Q: What is the target, and where does the binder sit on it?

A: It is an SRPBCC family protein from Nitrosomonas sp., and the chain used may be a single domain of it. The site is mostly greasy: a helical stretch offers L117, W118, L121, L122, A126, P128, I129, F130 and W132, with I125 in a loop among them. Beside it, the loop K61, I62, P63, Y64 and R65 adds mixed chemistry, and R116 adds positive charge. Everything described here, structures and outcomes alike, comes from computation; nothing has been measured at the bench.

Q: These are the two chains, each numbered from its first residue.
Target: MAAFTFTTEWQFDSPLELVCDAIIQCQSWPQWWPGAERVEKLVAGDADGIGSVHHFTWKGKIPYRFSFTLRVTRYIPGIMLEGVAEGDVTGTGRWNFMRANNITIVHYTWTVSTNRLWMNLLALIAKPIFKWNHDQVMRQGEQGLTHWLRIQYR
Starting minibinder: KKKKKLHTITLRLKNNTITIKIVVDEDDEEAIELVKRMKEVAKMFEKADENGDVDEEDLLPFLYILGAVAIDNGLFELAKEIFDVIEKIEKANQ

Backbone model:
């Protein structure tokens, strides 16, 4: 089974709290994140949202939709959000947030293995392409969130 | 004396046979190795199709990724052949 680790850094002029709130409110991602086609809540978590489960449908630059559920396993307000994924992929996603020099910095780490056989067949020759696709989706997210926050908080 | 060799990558599926032909210089070891690996992956996809382990909707993404791998490795003629095949499949499905 092929395994991939992707890291991304986003930077925003917007305050940390606004950026964190936008990322935590994942049901709204389709409104600003082109690759996030659909997000559905399946299970409500505890008062802090831990244990919540959402189903995500994604489309990147590669013309293929993939989907997975993500269960929130850790949440420290303003610092980090982490979850485990199951579906077309298995793995973990972790957001880290910080504020420095009037810039909100977001680090995202996505560590996954694909459960799709044809992707596993291609893994030995196609890892750079999967990285490229992931990086495009994440770049679209940074641009989309930048624009969305400007519209919401002019 | 630079000789060229024709390579054929074939996907014999339940409902379709897809053929990608590419001419490669015989001394281009990297291109030959990539084509060889693509042939191996194509055979594995054929087997998965025979066993019902891939769906009809997996074919186009599989081919797009092969084309992208060809581009990433500088094999632009191979990429063109793959994307020409993709275009034919997309038009046939309209």
The binder's helix 1 and helix 2, with the loop between them, face the site. The first mutation is V69T. In helix 2, the binder's V69 packs against the target's I125 and A126. How does the threonine mutant do?

A: It is predicted to bind worse, so the starting design remains the running best. T69 has no reliably modelled position, so no new contacts can be read. A likely reason is that threonine is more polar than valine, which suits a greasy patch less well in this background.

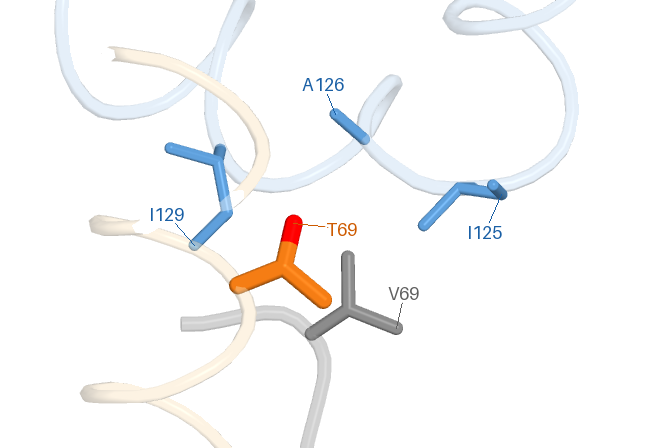
V69T in the binder, with the old side chain in gray, the new one in orange and the target's I125, A126 and I129 in blue. These views use one predicted model apiece and draw its polar contacts as dashes; the text goes by what most predictions agree on, which may be fewer bonds.

Q: Next is R37H plus V54A. The binder's R37, in helix 1, lies against the target's I125, while V54, in the loop, only grazes the target's W118.

A: The pair is computed to be unfavorable and is dropped. Neither new side chain is placed with confidence. Both are smaller than the residues they replace, which may leave less to cover the target, but the two effects can't be separated.

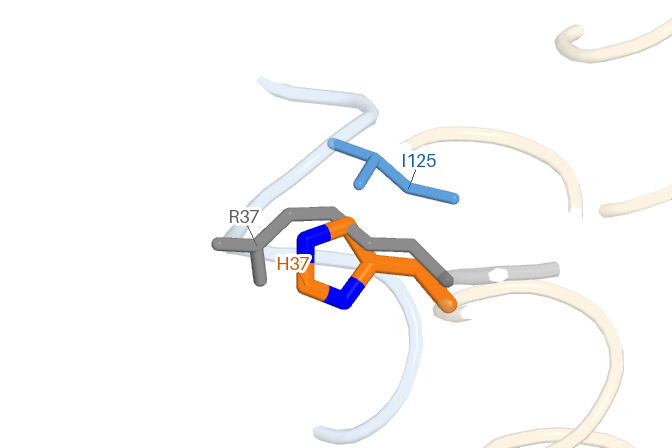
R37H near the target's I125, with the mutant laid onto the earlier design's pose.

Q: Now D53L, alone. The binder's D53 sits in the loop and packs against the target's L117.

A: This mutant is predicted to bind better and becomes the running best. L53 touches the same residue, L117. What changes is the character of the contact: a charged side chain gives way to a greasy one, probably a better match for a leucine.

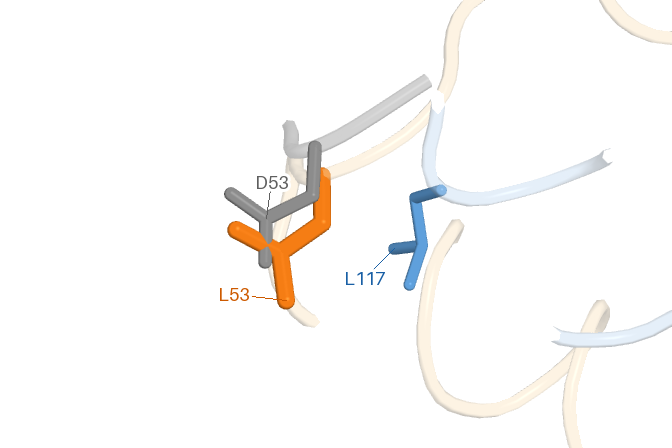
D53L in the binder loop, beside the target's L117.

Q: With L53 in place, the next mutant is M38F plus D58I. M38, in helix 1, just brushes the target's I125. D58, in helix 2, forms a salt bridge with the target's R116 and packs on its W118.

A: It is predicted to bind worse, and the running best stands. The model settles on no dependable position for F38 or I58. Isoleucine has no charge, so it can't keep the salt bridge to R116; that is a plausible cost, though M38F may contribute too.

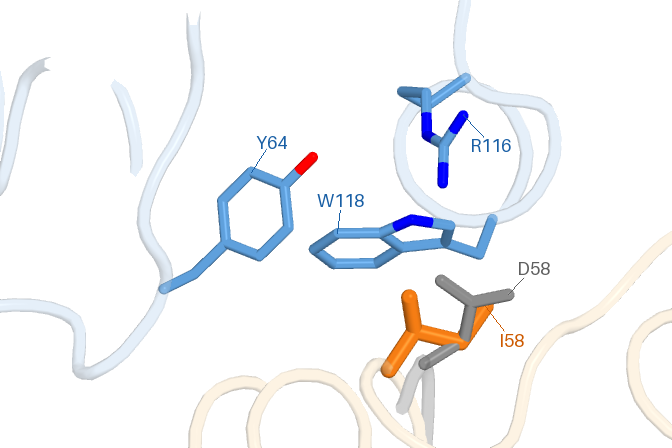
D58I in the binder, with the target's Y64, R116 and W118.

Q: What about V41A plus Y64L? The binder's V41 is in helix 1, against the target's L121 and L122. The binder's own Y64 is in helix 2, against the target's P63.

A: This one is predicted to bind much worse, so neither mutation is kept. No trustworthy contacts are modelled for A41 or L64. One side chain loses bulk and the other loses its aromatic ring, and either loss could weaken the packing.

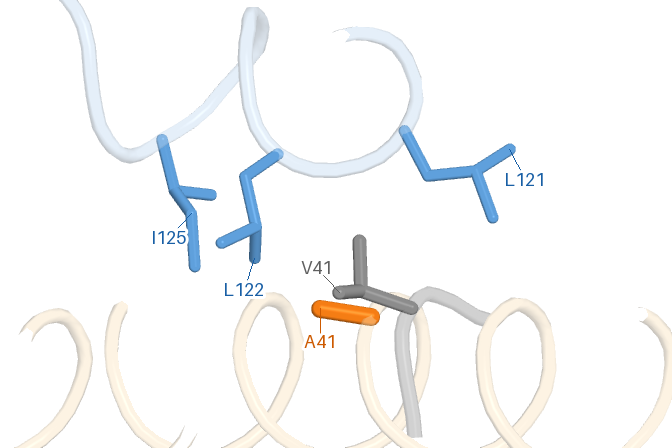
V41A in helix 1 of the binder, near the target's L121, L122 and I125.

Q: Then L66F, a single mutation in helix 2. The binder's L66 packs on the target's L122.

A: The prediction hardly moves, and the running best is unchanged. F66 keeps L122 and reaches I125 as well, and the binder's V41 also picks up I125. The larger ring evidently finds more to touch, yet the added contact brings no computed gain.

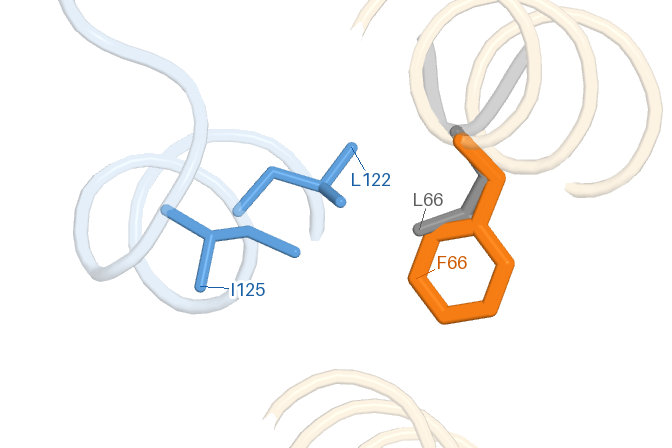
L66F in the binder, beside the target's L122 and I125.

Q: The next mutant joins L53E and D58A. L53 packs on the target's L117; D58 holds the salt bridge with R116 and packs on W118.

A: It is computed to be strongly unfavorable and is set aside. Neither replacement has a clear modelled position. Glutamate puts a charge back beside a greasy leucine, and alanine can't pair with R116, so both changes plausibly hurt; their shares are unknown.

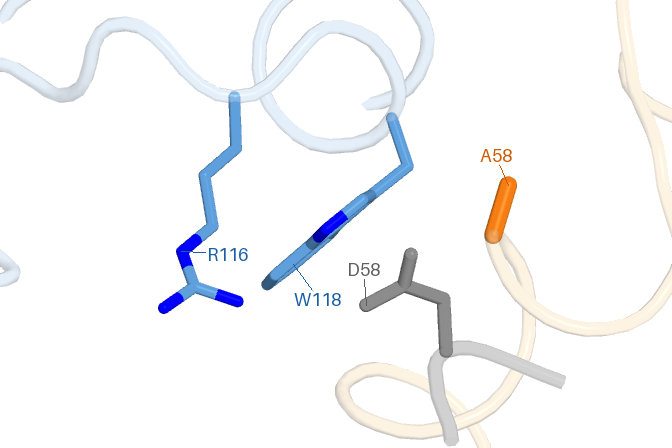
D58A in the binder, with the target's R116 and W118.

Q: And V41Y plus L53M? V41 still lies against the target's L121 and L122, and L53 against L117.

A: Much worse again, by prediction, and the running best holds. Y41 and M53 can't be placed with any certainty. Tyrosine is far larger than valine and may not fit between the chains, while methionine is still greasy, so polarity alone would not explain a problem at 53.

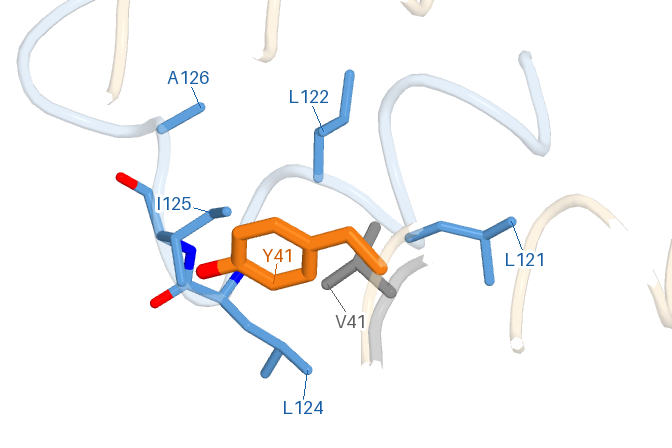
V41Y near the target's L121, L122, L124, I125 and A126, with the mutant laid onto the earlier design's pose.

Q: Now D58K with F62I, both in helix 2. D58 has its salt bridge to R116 and its packing on W118; the binder's F62 packs on the target's L122.

A: The mutant is predicted to bind far worse and is not carried forward. Contacts for K58 and I62 are too uncertain to describe. Lysine would set one positive charge near another, R116, which is the likeliest trouble, though losing the phenylalanine ring could matter as well.

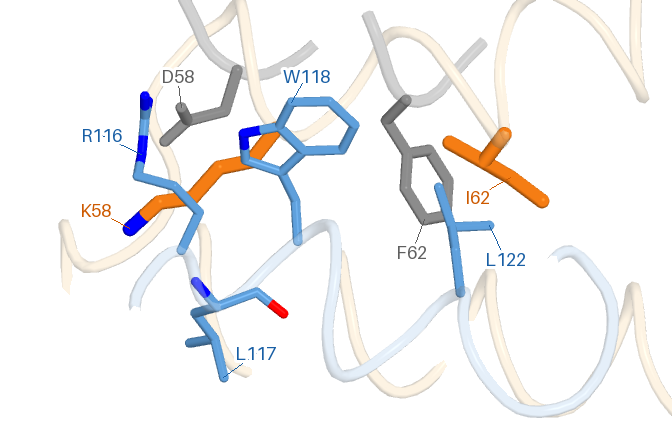
D58K and F62I near the target's R116, L117, W118 and L122, with the mutant laid onto the earlier design's pose.

Q: Back to positions 37 and 54, this time with R37K plus V54M. R37 packs on the target's I125, and V54 makes only slight contact with L117.

A: This mutant is predicted to bind better, and both mutations enter the running best. K37 keeps I125, and M54 now packs firmly on both L117 and W118. The longer, greasy methionine probably accounts for the new contacts, but the gain belongs to the pair.

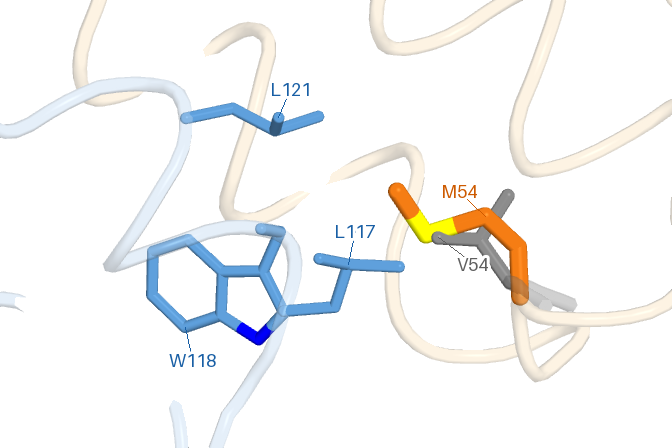
V54M in the binder loop, with the target's L117, W118 and L121.

Q: Next, I65T by itself. The binder's I65, in helix 2, packs on the target's I62, L122 and F130.

A: It is computed to be favorable and becomes the running best. T65 keeps L122 and F130 but not I62, and the binder's M44 loses a contact with the target's L124. With fewer contacts and a better prediction, the contacts don't explain the result.

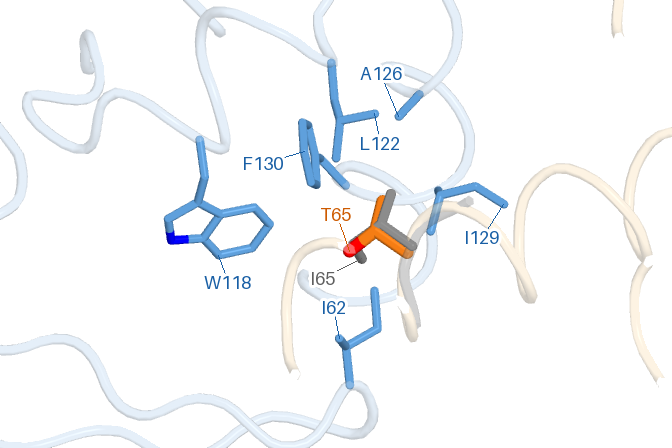
I65T in the binder, with the target's I62, W118, L122, A126, I129 and F130.

Q: What of V41P plus L66M? V41 packs on the target's L121 and L122, and L66 on L122.

A: The double mutant is predicted to bind better, so both mutations are kept. P41 and M66 touch the same target residues as before, while the binder's L53 loses its contact with L117. Proline is usually awkward inside a helix, so this is a surprise that the contacts leave unexplained.

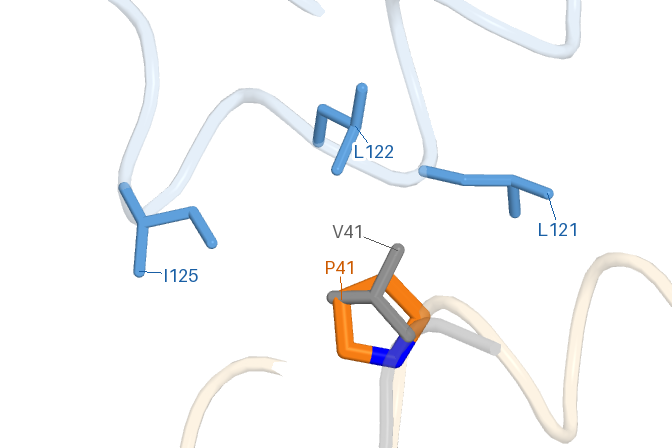
V41P in helix 1 of the binder, beside the target's L121, L122 and I125.

Q: Then F62W plus D72G. The binder's F62 packs on the target's W118 and L122, and D72, further along helix 2, packs on I129.

A: It is predicted to bind much worse, and the running best stays. The modelled positions of W62 and G72 are not reliable. Tryptophan is bulkier than phenylalanine and may crowd the site, while glycine has no side chain to offer I129; either could be responsible.

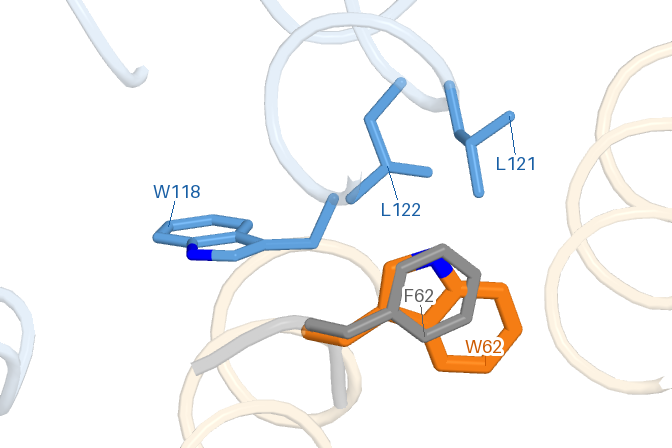
F62W in the binder, with the target's W118, L121 and L122.

Q: V69T returns, now joined by P61A. The binder's P61 packs on the target's Y64 and W118, and V69 on I125 and A126.

A: This time the mutant is predicted to bind better and becomes the running best. A61 keeps both its contacts; T69 keeps I125 but not A126. Elsewhere, L53 regains L117, the binder's E57 hydrogen-bonds to the backbone of the target's R65, and the binder's Y64 reaches the target's K61, while D55 loses a salt bridge with R116. The new polar contact may help. Whether P61A or the changed background makes T69 acceptable is unresolved.

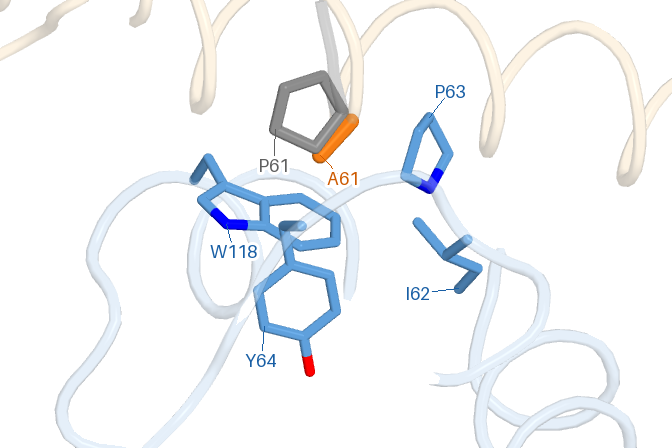
P61A in the binder, with the target's I62, P63, Y64 and W118.

Q: And D72Y, alone? D72 packs on the target's I129.

A: It comes out about level, so D72 stays. Y72 covers P128 as well as I129, but the binder's Y64 loses the target's K61. The larger surface may simply be offset by that loss.

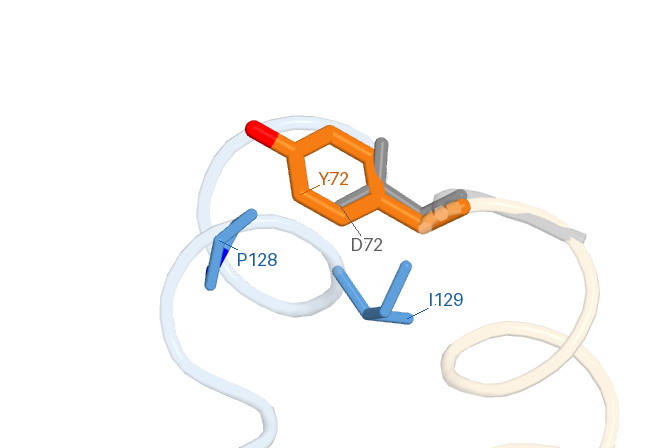
D72Y in the binder, near the target's P128 and I129.

Q: Which design finishes as the best?

A: The one carrying R37K, V41P, D53L, V54M, P61A, I65T, L66M and V69T. It is predicted to bind far better than the starting design, with a confidently modelled interface.
Final design: KKKKKLHTITLRLKNNTITIKIVVDEDDEEAIELVKKMKEPAKMFEKADENGLMDEEDLLAFLYTMGATAIDNGLFELAKEIFDVIEKIEKANQ

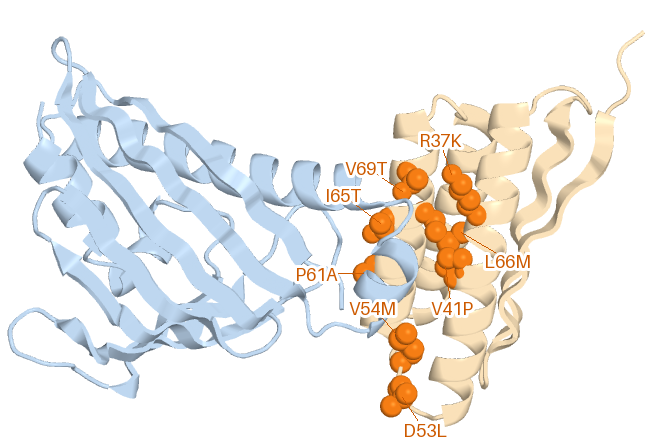
The whole final complex, with the target in pale blue, the binder in pale orange and the side chains that differ from the start as orange spheres.

Q: So what does this target want from a binder?

A: The predictions favor a greasy core with charge at its edge. In the binder's loop, L53 and M54 cover the target's L117 and W118. Leucine at 53 is the clearest lesson, since it improves on aspartate by itself; glutamate and methionine there appear only in poor pairs.

In helix 2, F62 lies on W118, L121 and L122, and both replacements, isoleucine and tryptophan, belong to much worse pairs, so phenylalanine is the safer choice. D58 and E57 answer the positive R116. Isoleucine, alanine and lysine at 58 all come out worse, always with a partner mutation, so the advice is to keep the acid and avoid a positive charge there. The binder's Y64 is worth keeping against the target's K61, I62, P63 and W132.

Greasy does not mean greasy everywhere. Threonine at 65 is favored on its own, and threonine at 69 depends on its surroundings. At 41, proline is in a favored pair, while alanine and tyrosine are in poor ones, so size alone doesn't settle that position. Finally, extra contact is no guarantee: larger aromatic residues at 66 and 72 touch more of the target without a predicted gain.